# Side-chain replacements in a nanobody designed against Veg protein

Target, Veg protein: MAKSILEIKQELEGRVGQRVLVTAQAGRKRVAKHHGVLSKTYPAIFVVHVNEGQGQISRISYSYTDLLTQNISIDFEDEEAQA

Starting nanobody (VHH), numbered sequentially along the chain: QVQLVESGGGSVQAGGSLRLSCAASGNTSILGTMGWFRQAPGKEREGVAALSRRTGSTYYADSVKGRFTVSLDNAKNTVYLQMNSLKPEDTALYYCAAGLLNLLRSMVRSGRPNYWGQGTQVTVSA

This is the structural model for those sequences.
């Protein structure tokens, strides 16, 4: 667990500034999808700047543990698959 | 916590086909990407193909695109590499690999996966 969290943190640190899609559970069979930019990493969490539309920018924090347990997922938009 | 075991390697003549299998065991639910690397004698290990477990999307090295296909059987936690139109330059030790994040292009081009198998030999004779 701790080694995997450190590995995730290190991978995210190298990708600060990249465009991401974060998919998170929103309860009651709901899924929230947020397009944003990975803006910063901290020891236990990372922050994504999300364009809410109409010029509104939100900062949303997520834990590395939530990535590891798949309560959230993160996709890097520059990591597109080949056709 | 995760173990990867390859099988299906062997010898084949140029133009032939082989299918490699990689069975994942342990805490496999944390894996986001699975893929294949290879290392020929005297050369650096290189990424061959990767597949996202979340989306099913794939990415291939240019040298194998059109000839190799990576696929996943979720029920068996097994990823496959179907290798067609094999060439002598495909001779290598092939490794299954897995990553925690969904990084297809980076895994193949410059990735450092979190988990490795022990490898299976593929030999393609002229």
């Amino acid at each position: 667990m701790a080694k995997s969290i450190l590995e995730i943190k290190q991978e995210l640190e190298g990708r600060v500034g990249q465009r991401v899609l974060v998919t998170a559970q929103a309860g009651r069979k709901r899924v929230a999808k947020h397009h944003g930019v990975l803006s910063k990493t901290y020891p236990a969490i990372f922050v994504v700047h999300v364009n809410e539309g109409q010029g509104q920018i939100s900062r949303i924090s997520y834990s590395y543990t939530d990535l590891l347990t798949q309560n959230i997922s993160i996709d890097f938009e520059d990591e597109e698959a080949q056709a | 916590q995760v173990q990867l075991v390859e099988s299906g390697g062997g010898s084949v003549q140029a133009g032939g086909s082989l299918r490699l299998s990689c069975a994942a065991s342990g805490n496999t639910s944390i894996l986001g990407t699975m893929g294949w690397f290879r290392q020929a004698p005297g050369k650096e290990r290189e990424g061959v193909a990767a597949l996202s477990r979340r989306t099913g999307s794939t990415y291939y090295a240019d040298s194998v695109k059109g000839r190799f296909t990576v696929s996943l059987d979720n029920a068996k936690n097994t990823v496959y590499l179907q290798m067609n139109s094999l060439k002598p330059e495909d001779t290598a030790l092939y490794y299954c690999a897995a990553g925690l994040l969904n990084l297809l292009r980076s895994m193949v081009r410059s990735g450092r996966p979190n988990y490795w198998g022990q490898g299976t030999q593929v030999t393609v004779s002229a």

All structures and outcomes described here were computed from models of the binding interface, and none was measured.

## 1. S106K

The S106K variant came out behind the starting design in the prediction. In the binder's CDR3, Ser106 had hydrogen-bonded to target Arg15 and Glu79, with its backbone also bonding to Glu79. The lysine variant could not be placed reliably. Lysine might have paired with Glu79, but its length and a positive charge beside Arg15 probably suited this spot poorly.

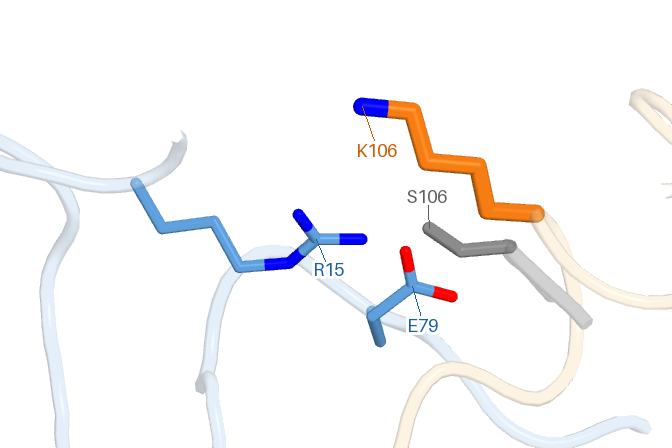
S106K near target Arg15 and Glu79, with the old side chain in gray, the new one in orange and target residues in blue. Each close-up shows one of several predicted models, with close polar atoms joined by dashes; the description keeps to bonds found in a majority of the models.

## 2. S106V

Valine at the same position, S106V, gave a predicted loss, and the binding mode became uncertain. Valine is compact and uncharged but has no hydroxyl to offer target Arg15 and Glu79. Together with the lysine result, this suggested that the position needed a side chain both small and polar.

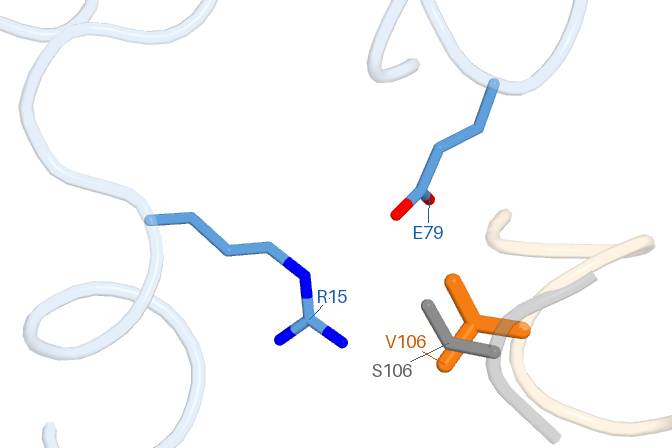
S106V with target Arg15 and Glu79.

## 3. Y59K

The prediction put Y59K, in CDR2, behind the starting design. Binder Tyr59 had rested against Gln82, near the target's C-terminus, and no dependable arrangement emerged with lysine. Losing the flat ring may have mattered, although this peripheral contact did not clearly explain the result.

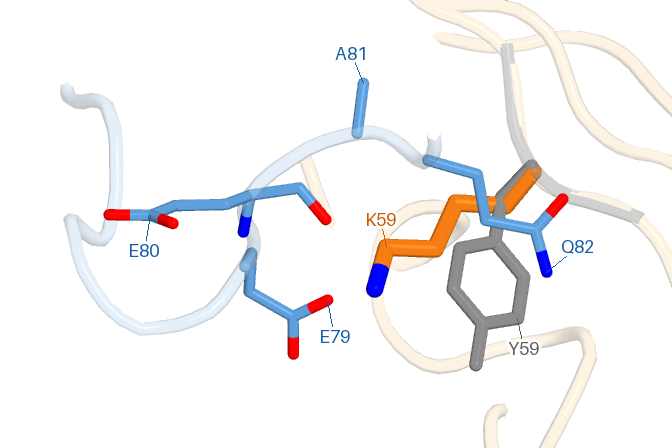
Y59K, overlaid on the earlier design's pose, with target Glu79, Glu80, Ala81 and Gln82.

## 4. I30Y, R105N and S106E

Combining I30Y, R105N and S106E produced a predicted loss. Binder Ile30, in CDR1, had lain against target Leu68, while the Arg105 backbone and Ser106 had bonded to target Glu79. The variant's placement was unresolved. A glutamate at binder position 106 could have repelled Glu79, but the three effects could not be separated.

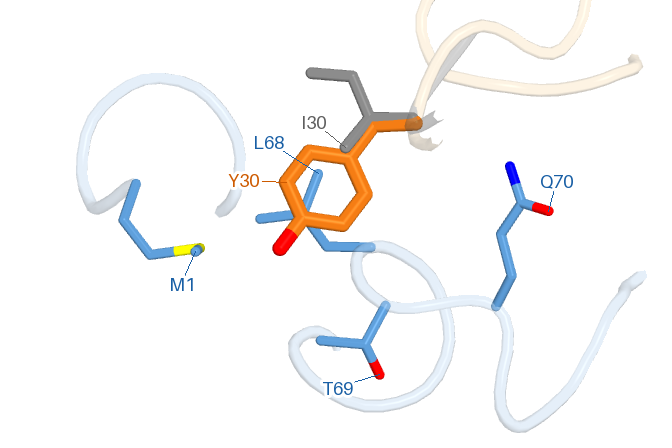
I30Y, overlaid on the earlier design's pose, with target Met1, Leu68, Thr69 and Gln70.

## 5. I30L, L100Y and L103Y

The variant carrying I30L, L100Y and L103Y also fell behind in the prediction. Binder Ile30 had touched target Leu68. In CDR3, Leu100 had covered target Ser4 and Ile8, and Leu103 had met target Arg15, Phe76 and Glu79. The new complex was too uncertain to interpret. The tyrosines may have been too bulky, though neither was tested alone.

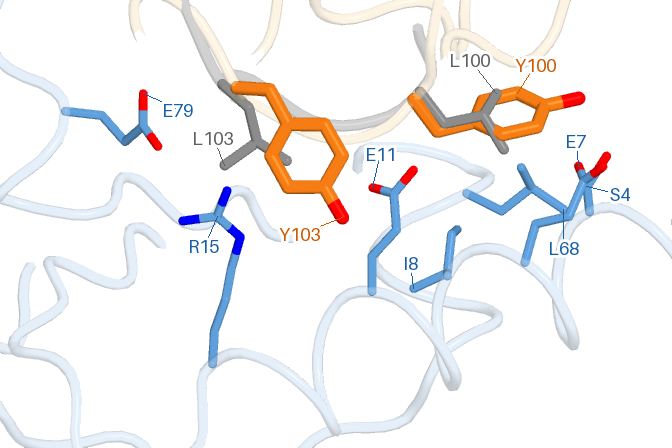
L103Y and L100Y, overlaid on the earlier design's pose, with target residues including Ser4, Ile8, Arg15 and Glu79.

## 6. L101Q

L101Q, in CDR3, came out behind in the prediction, so the starting sequence remained the working design. Binder Leu101 had leaned on Glu11 in a target helix, and the glutamine variant lacked a well-defined position. Although an amide can bond to glutamate, the loss suggested that this site preferred nonpolar surface.

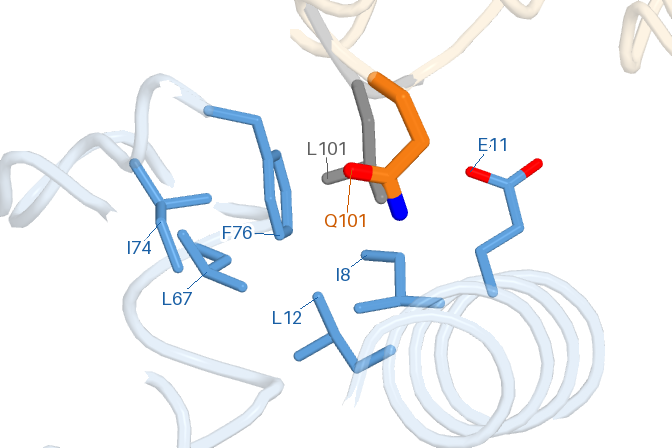
L101Q, overlaid on the earlier design's pose, with target Ile8, Glu11, Leu12, Leu67, Ile74 and Phe76.

## 7. S29R

S29R, in CDR1, gave a predicted gain and became the working design. Serine and arginine both hydrogen-bonded to target Gln70 through the backbone, so the local contact did not explain the improvement. Elsewhere, binder Leu101 gained contact with target Ile8, and binder Leu103 with target Glu11. The benefit may therefore have come indirectly, from closer seating of CDR3.

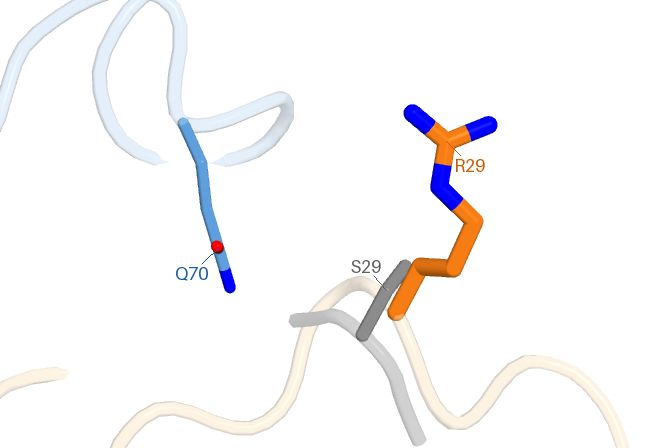
S29R with target Gln70.

## 8. Y59F, L100F and S106N

A large predicted loss followed Y59F, L100F and S106N. In the working design, binder Tyr59 had contacted target Ala81 and Gln82, Leu100 had contacted target Ser4 and Ile8, and Ser106 had bridged target Arg15 and Glu79. No trustworthy pose was obtained. Asparagine is polar but larger than serine and may have fitted that bridge poorly, though either phenylalanine could also have contributed.

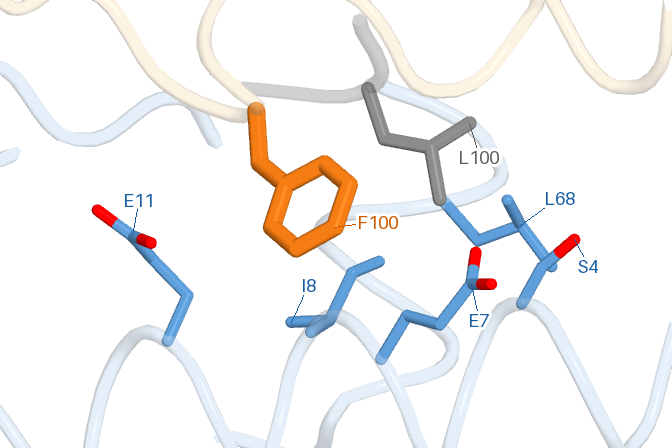
L100F with target Ser4, Glu7, Ile8, Glu11 and Leu68.

## 9. R29I, L31I and S57T

With R29I, L31I and S57T, the variant came out far behind in the prediction. Binder Arg29 and Leu31 had both bonded to target Gln70 through their backbones, and Ser57 in CDR2 had only grazed target Ala81. The variant's orientation was unclear. All three new side chains branch at the beta carbon, which could have altered the loop conformations, but the contacts identified no single cause.

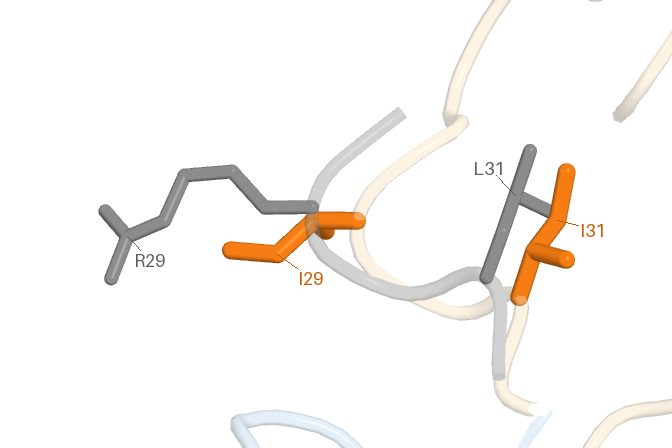
R29I and L31I, with no target residue close enough to be drawn.

## 10. S52R, L103W and R105K

S52R, L103W and R105K together led to a predicted loss. Binder Ser52, in CDR2, had made no consistent target contact. Leu103 had sat among target Glu11, Arg15, Phe76 and Glu79, while Arg105 had bonded to the target's Asp78 backbone and, through its own backbone, to Glu79. The variant did not settle into a reliable arrangement. Crowding by tryptophan was one plausible cause among the three replacements.

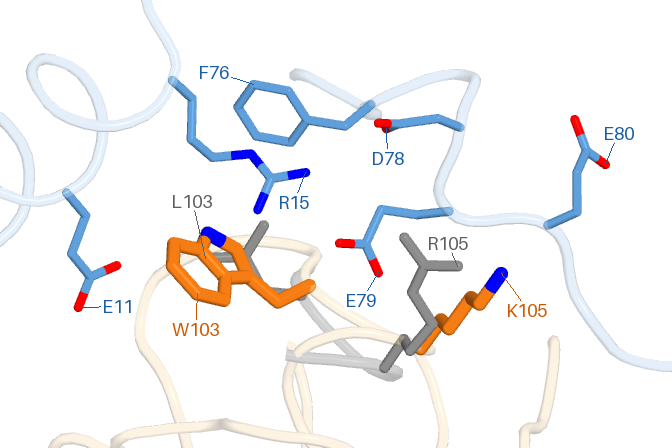
L103W and R105K with target Glu11, Arg15, Phe76, Asp78, Glu79 and Glu80.

## 11. L103F

On its own, L103F gave a large predicted loss. The fit of binder Leu103 against target Glu11, Arg15, Phe76 and Glu79 gave way to an uncertain complex. Because phenylalanine is also hydrophobic, shape was the likelier problem. A rigid ring seemed unsuited to this space, consistent with the earlier variants containing tyrosine or tryptophan here.

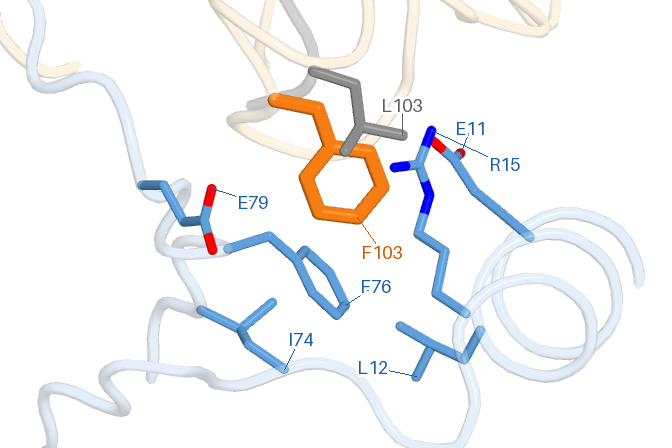
L103F with target Glu11, Leu12, Arg15, Ile74, Phe76 and Glu79.

## 12. L101F

L101F came out far ahead in the prediction and was carried forward with Arg29. Binder Leu101 had touched target Ile8 and Glu11, whereas phenylalanine contacted Glu11, Leu12, Leu67, Ile74 and Phe76. The ring appeared to fill a hydrophobic pocket between the target's helices and strand that leucine had not fully reached. Such a pocket would also account for the poorer result with glutamine.

The rest of the interface adjusted. Binder Asn27 gained a hydrogen bond to target Ser4, and binder Thr55 and Ser57 bonded to target Glu80. Binder Ile30 lost its packing against target Leu68, and framework residues Tyr60 and Lys65 released target Gln82.

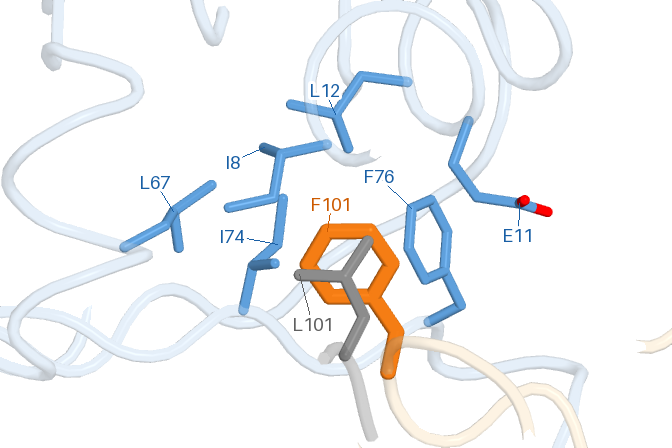
L101F with target Ile8, Glu11, Leu12, Leu67, Ile74 and Phe76.

## 13. I30V, T55S and G99K

Adding I30V, T55S and G99K brought a predicted gain, and all three entered the working design. Binder Val30 rested on target Leu68, which Ile30 had by then only brushed. Ser55 preserved the threonine's hydrogen bond to target Glu80. In CDR3, Gly99 had lacked a stable contact, whereas Lys99 formed a salt bridge with target Glu11, despite lying near the like charge of target Arg15.

Binder Ser52 also gained a hydrogen bond to target Glu80, and binder Arg54 one to target Ser73. The salt bridge and renewed packing were both plausible contributors, but no replacement was isolated.

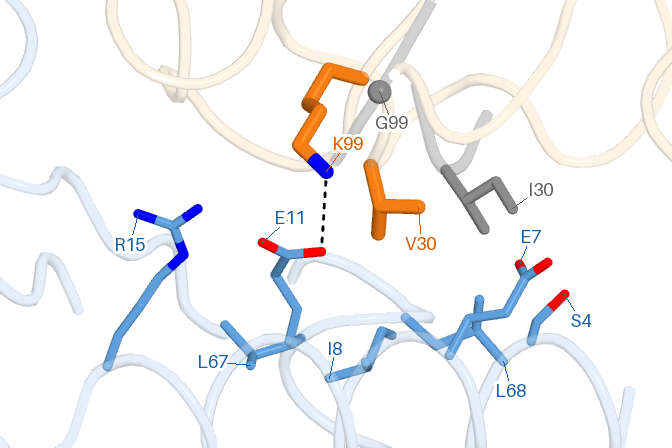
I30V and G99K with target residues including Glu7, Glu11, Arg15 and Leu68.

## 14. L104F, R105K and Y115L

The CDR3 replacements L104F, R105K and Y115L left the variant far behind in the prediction. Binder Leu104 and Arg105 had made backbone hydrogen bonds to target Glu79, with Arg105 also lying against it, and Tyr115 had bonded to target Glu7. The new binding mode could not be established. Leucine lacks tyrosine's hydroxyl, and the other changes may have disturbed the loop, but their shares were unknown.

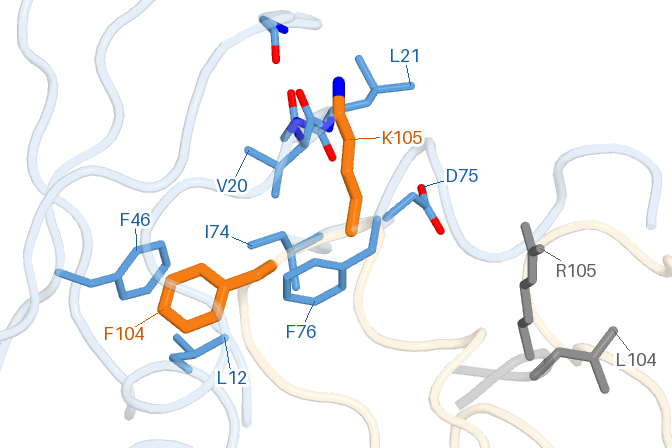
R105K and L104F, overlaid on the earlier design's pose, with target residues including Leu12, Ile74, Asp75 and Phe76.

## 15. L100V, F101L and L103A

L100V, F101L and L103A caused a large predicted loss. Binder Leu100 had covered target Glu7, Ile8 and Glu11, Phe101 had occupied the pocket and now also touched target Ile8, and Leu103 had lain beside target Arg15 and Phe76. With all three side chains smaller, the model found no convincing placement. Their combined loss of nonpolar surface probably left the center of the interface underfilled.

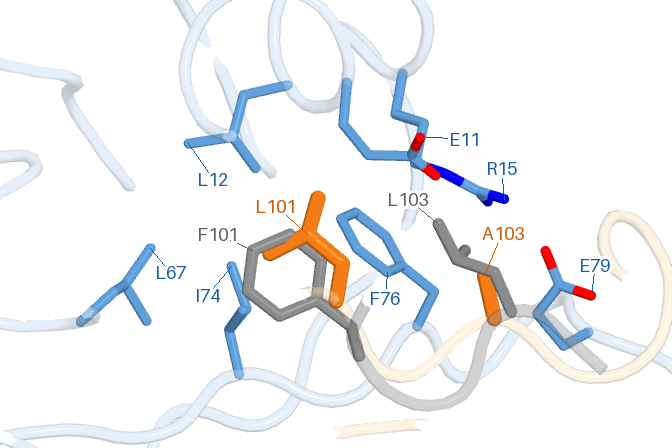
F101L and L103A with target Glu11, Leu12, Arg15, Leu67, Ile74, Phe76 and Glu79.

## 16. R29S, V30I and F101L

Restoring three starting residues through R29S, V30I and F101L put the variant far behind in the prediction. Binder Ser29 made a backbone hydrogen bond to target Gln70, where Arg29 had been packing, and Ile30 met target Leu68 as valine had. Leu101 retained only target Glu11 from the pocket contacts.

Binder Ser52 and Ser55 lost their bonds to target Glu80, and binder Arg54 went from bonding to target Ser73 to resting against it. New contacts of binder Leu100 with target Ser4 and binder Asn102 with target Asp75 did not compensate. Given variant 12, vacating the pocket was probably a major cause.

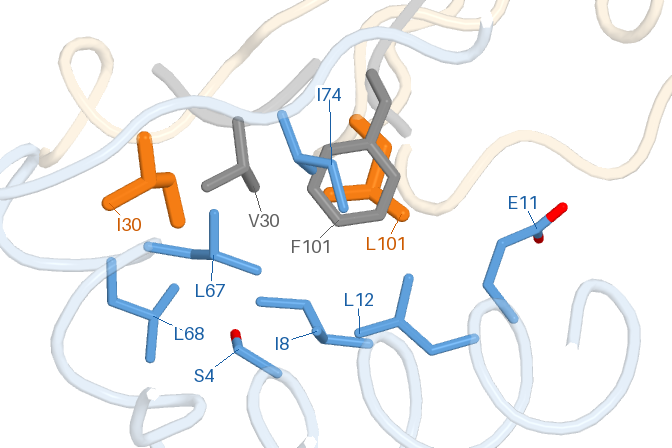
F101L and V30I with target Ser4, Ile8, Glu11, Leu12, Leu67, Leu68 and Ile74.

## Final design and preferences of the target

Variant 13, carrying S29R, I30V, T55S, G99K and L101F, was the best overall. It came out far ahead of the starting design in the prediction, with a confidently modelled interface.

Final sequence: QVQLVESGGGSVQAGGSLRLSCAASGNTRVLGTMGWFRQAPGKEREGVAALSRRSGSTYYADSVKGRFTVSLDNAKNTVYLQMNSLKPEDTALYYCAAKLFNLLRSMVRSGRPNYWGQGTQVTVSA

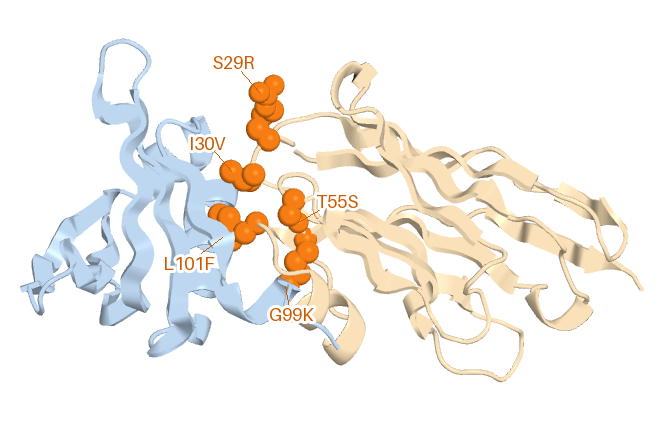
The final complex, with the target in pale blue, the binder in pale orange and side chains that differ from the start as orange spheres.

Above all, the predictions favored a hydrophobic CDR3 core with the right shape at each position. Binder Phe101 filled the pocket formed by target Ile8, Glu11, Leu12, Leu67, Ile74 and Phe76. It was flanked by leucines at positions 100 and 103, and every variant that changed either of them fell behind.

Around this core, the predictions favored polar partners for the target's charged residues. Binder Ser106 bridged target Arg15 and Glu79, with the backbone of binder residues 104 to 106 also holding Glu79. Binder Ser52, Ser55, Ser57 and Asn102 bonded to target Glu80. Binder Arg54 paired with target Asp75, Lys99 with target Glu11, and Tyr115 with target Glu7. At the CDR1 edge, Arg29 and Val30 lay against target Gln70 and Leu68.

The clearest choices to avoid, according to the predictions, were a smaller or polar side chain at binder position 101, an aromatic ring at 103, and a long or nonpolar substitute for Ser106. Replacing Tyr59 with lysine was also unfavorable in the starting design.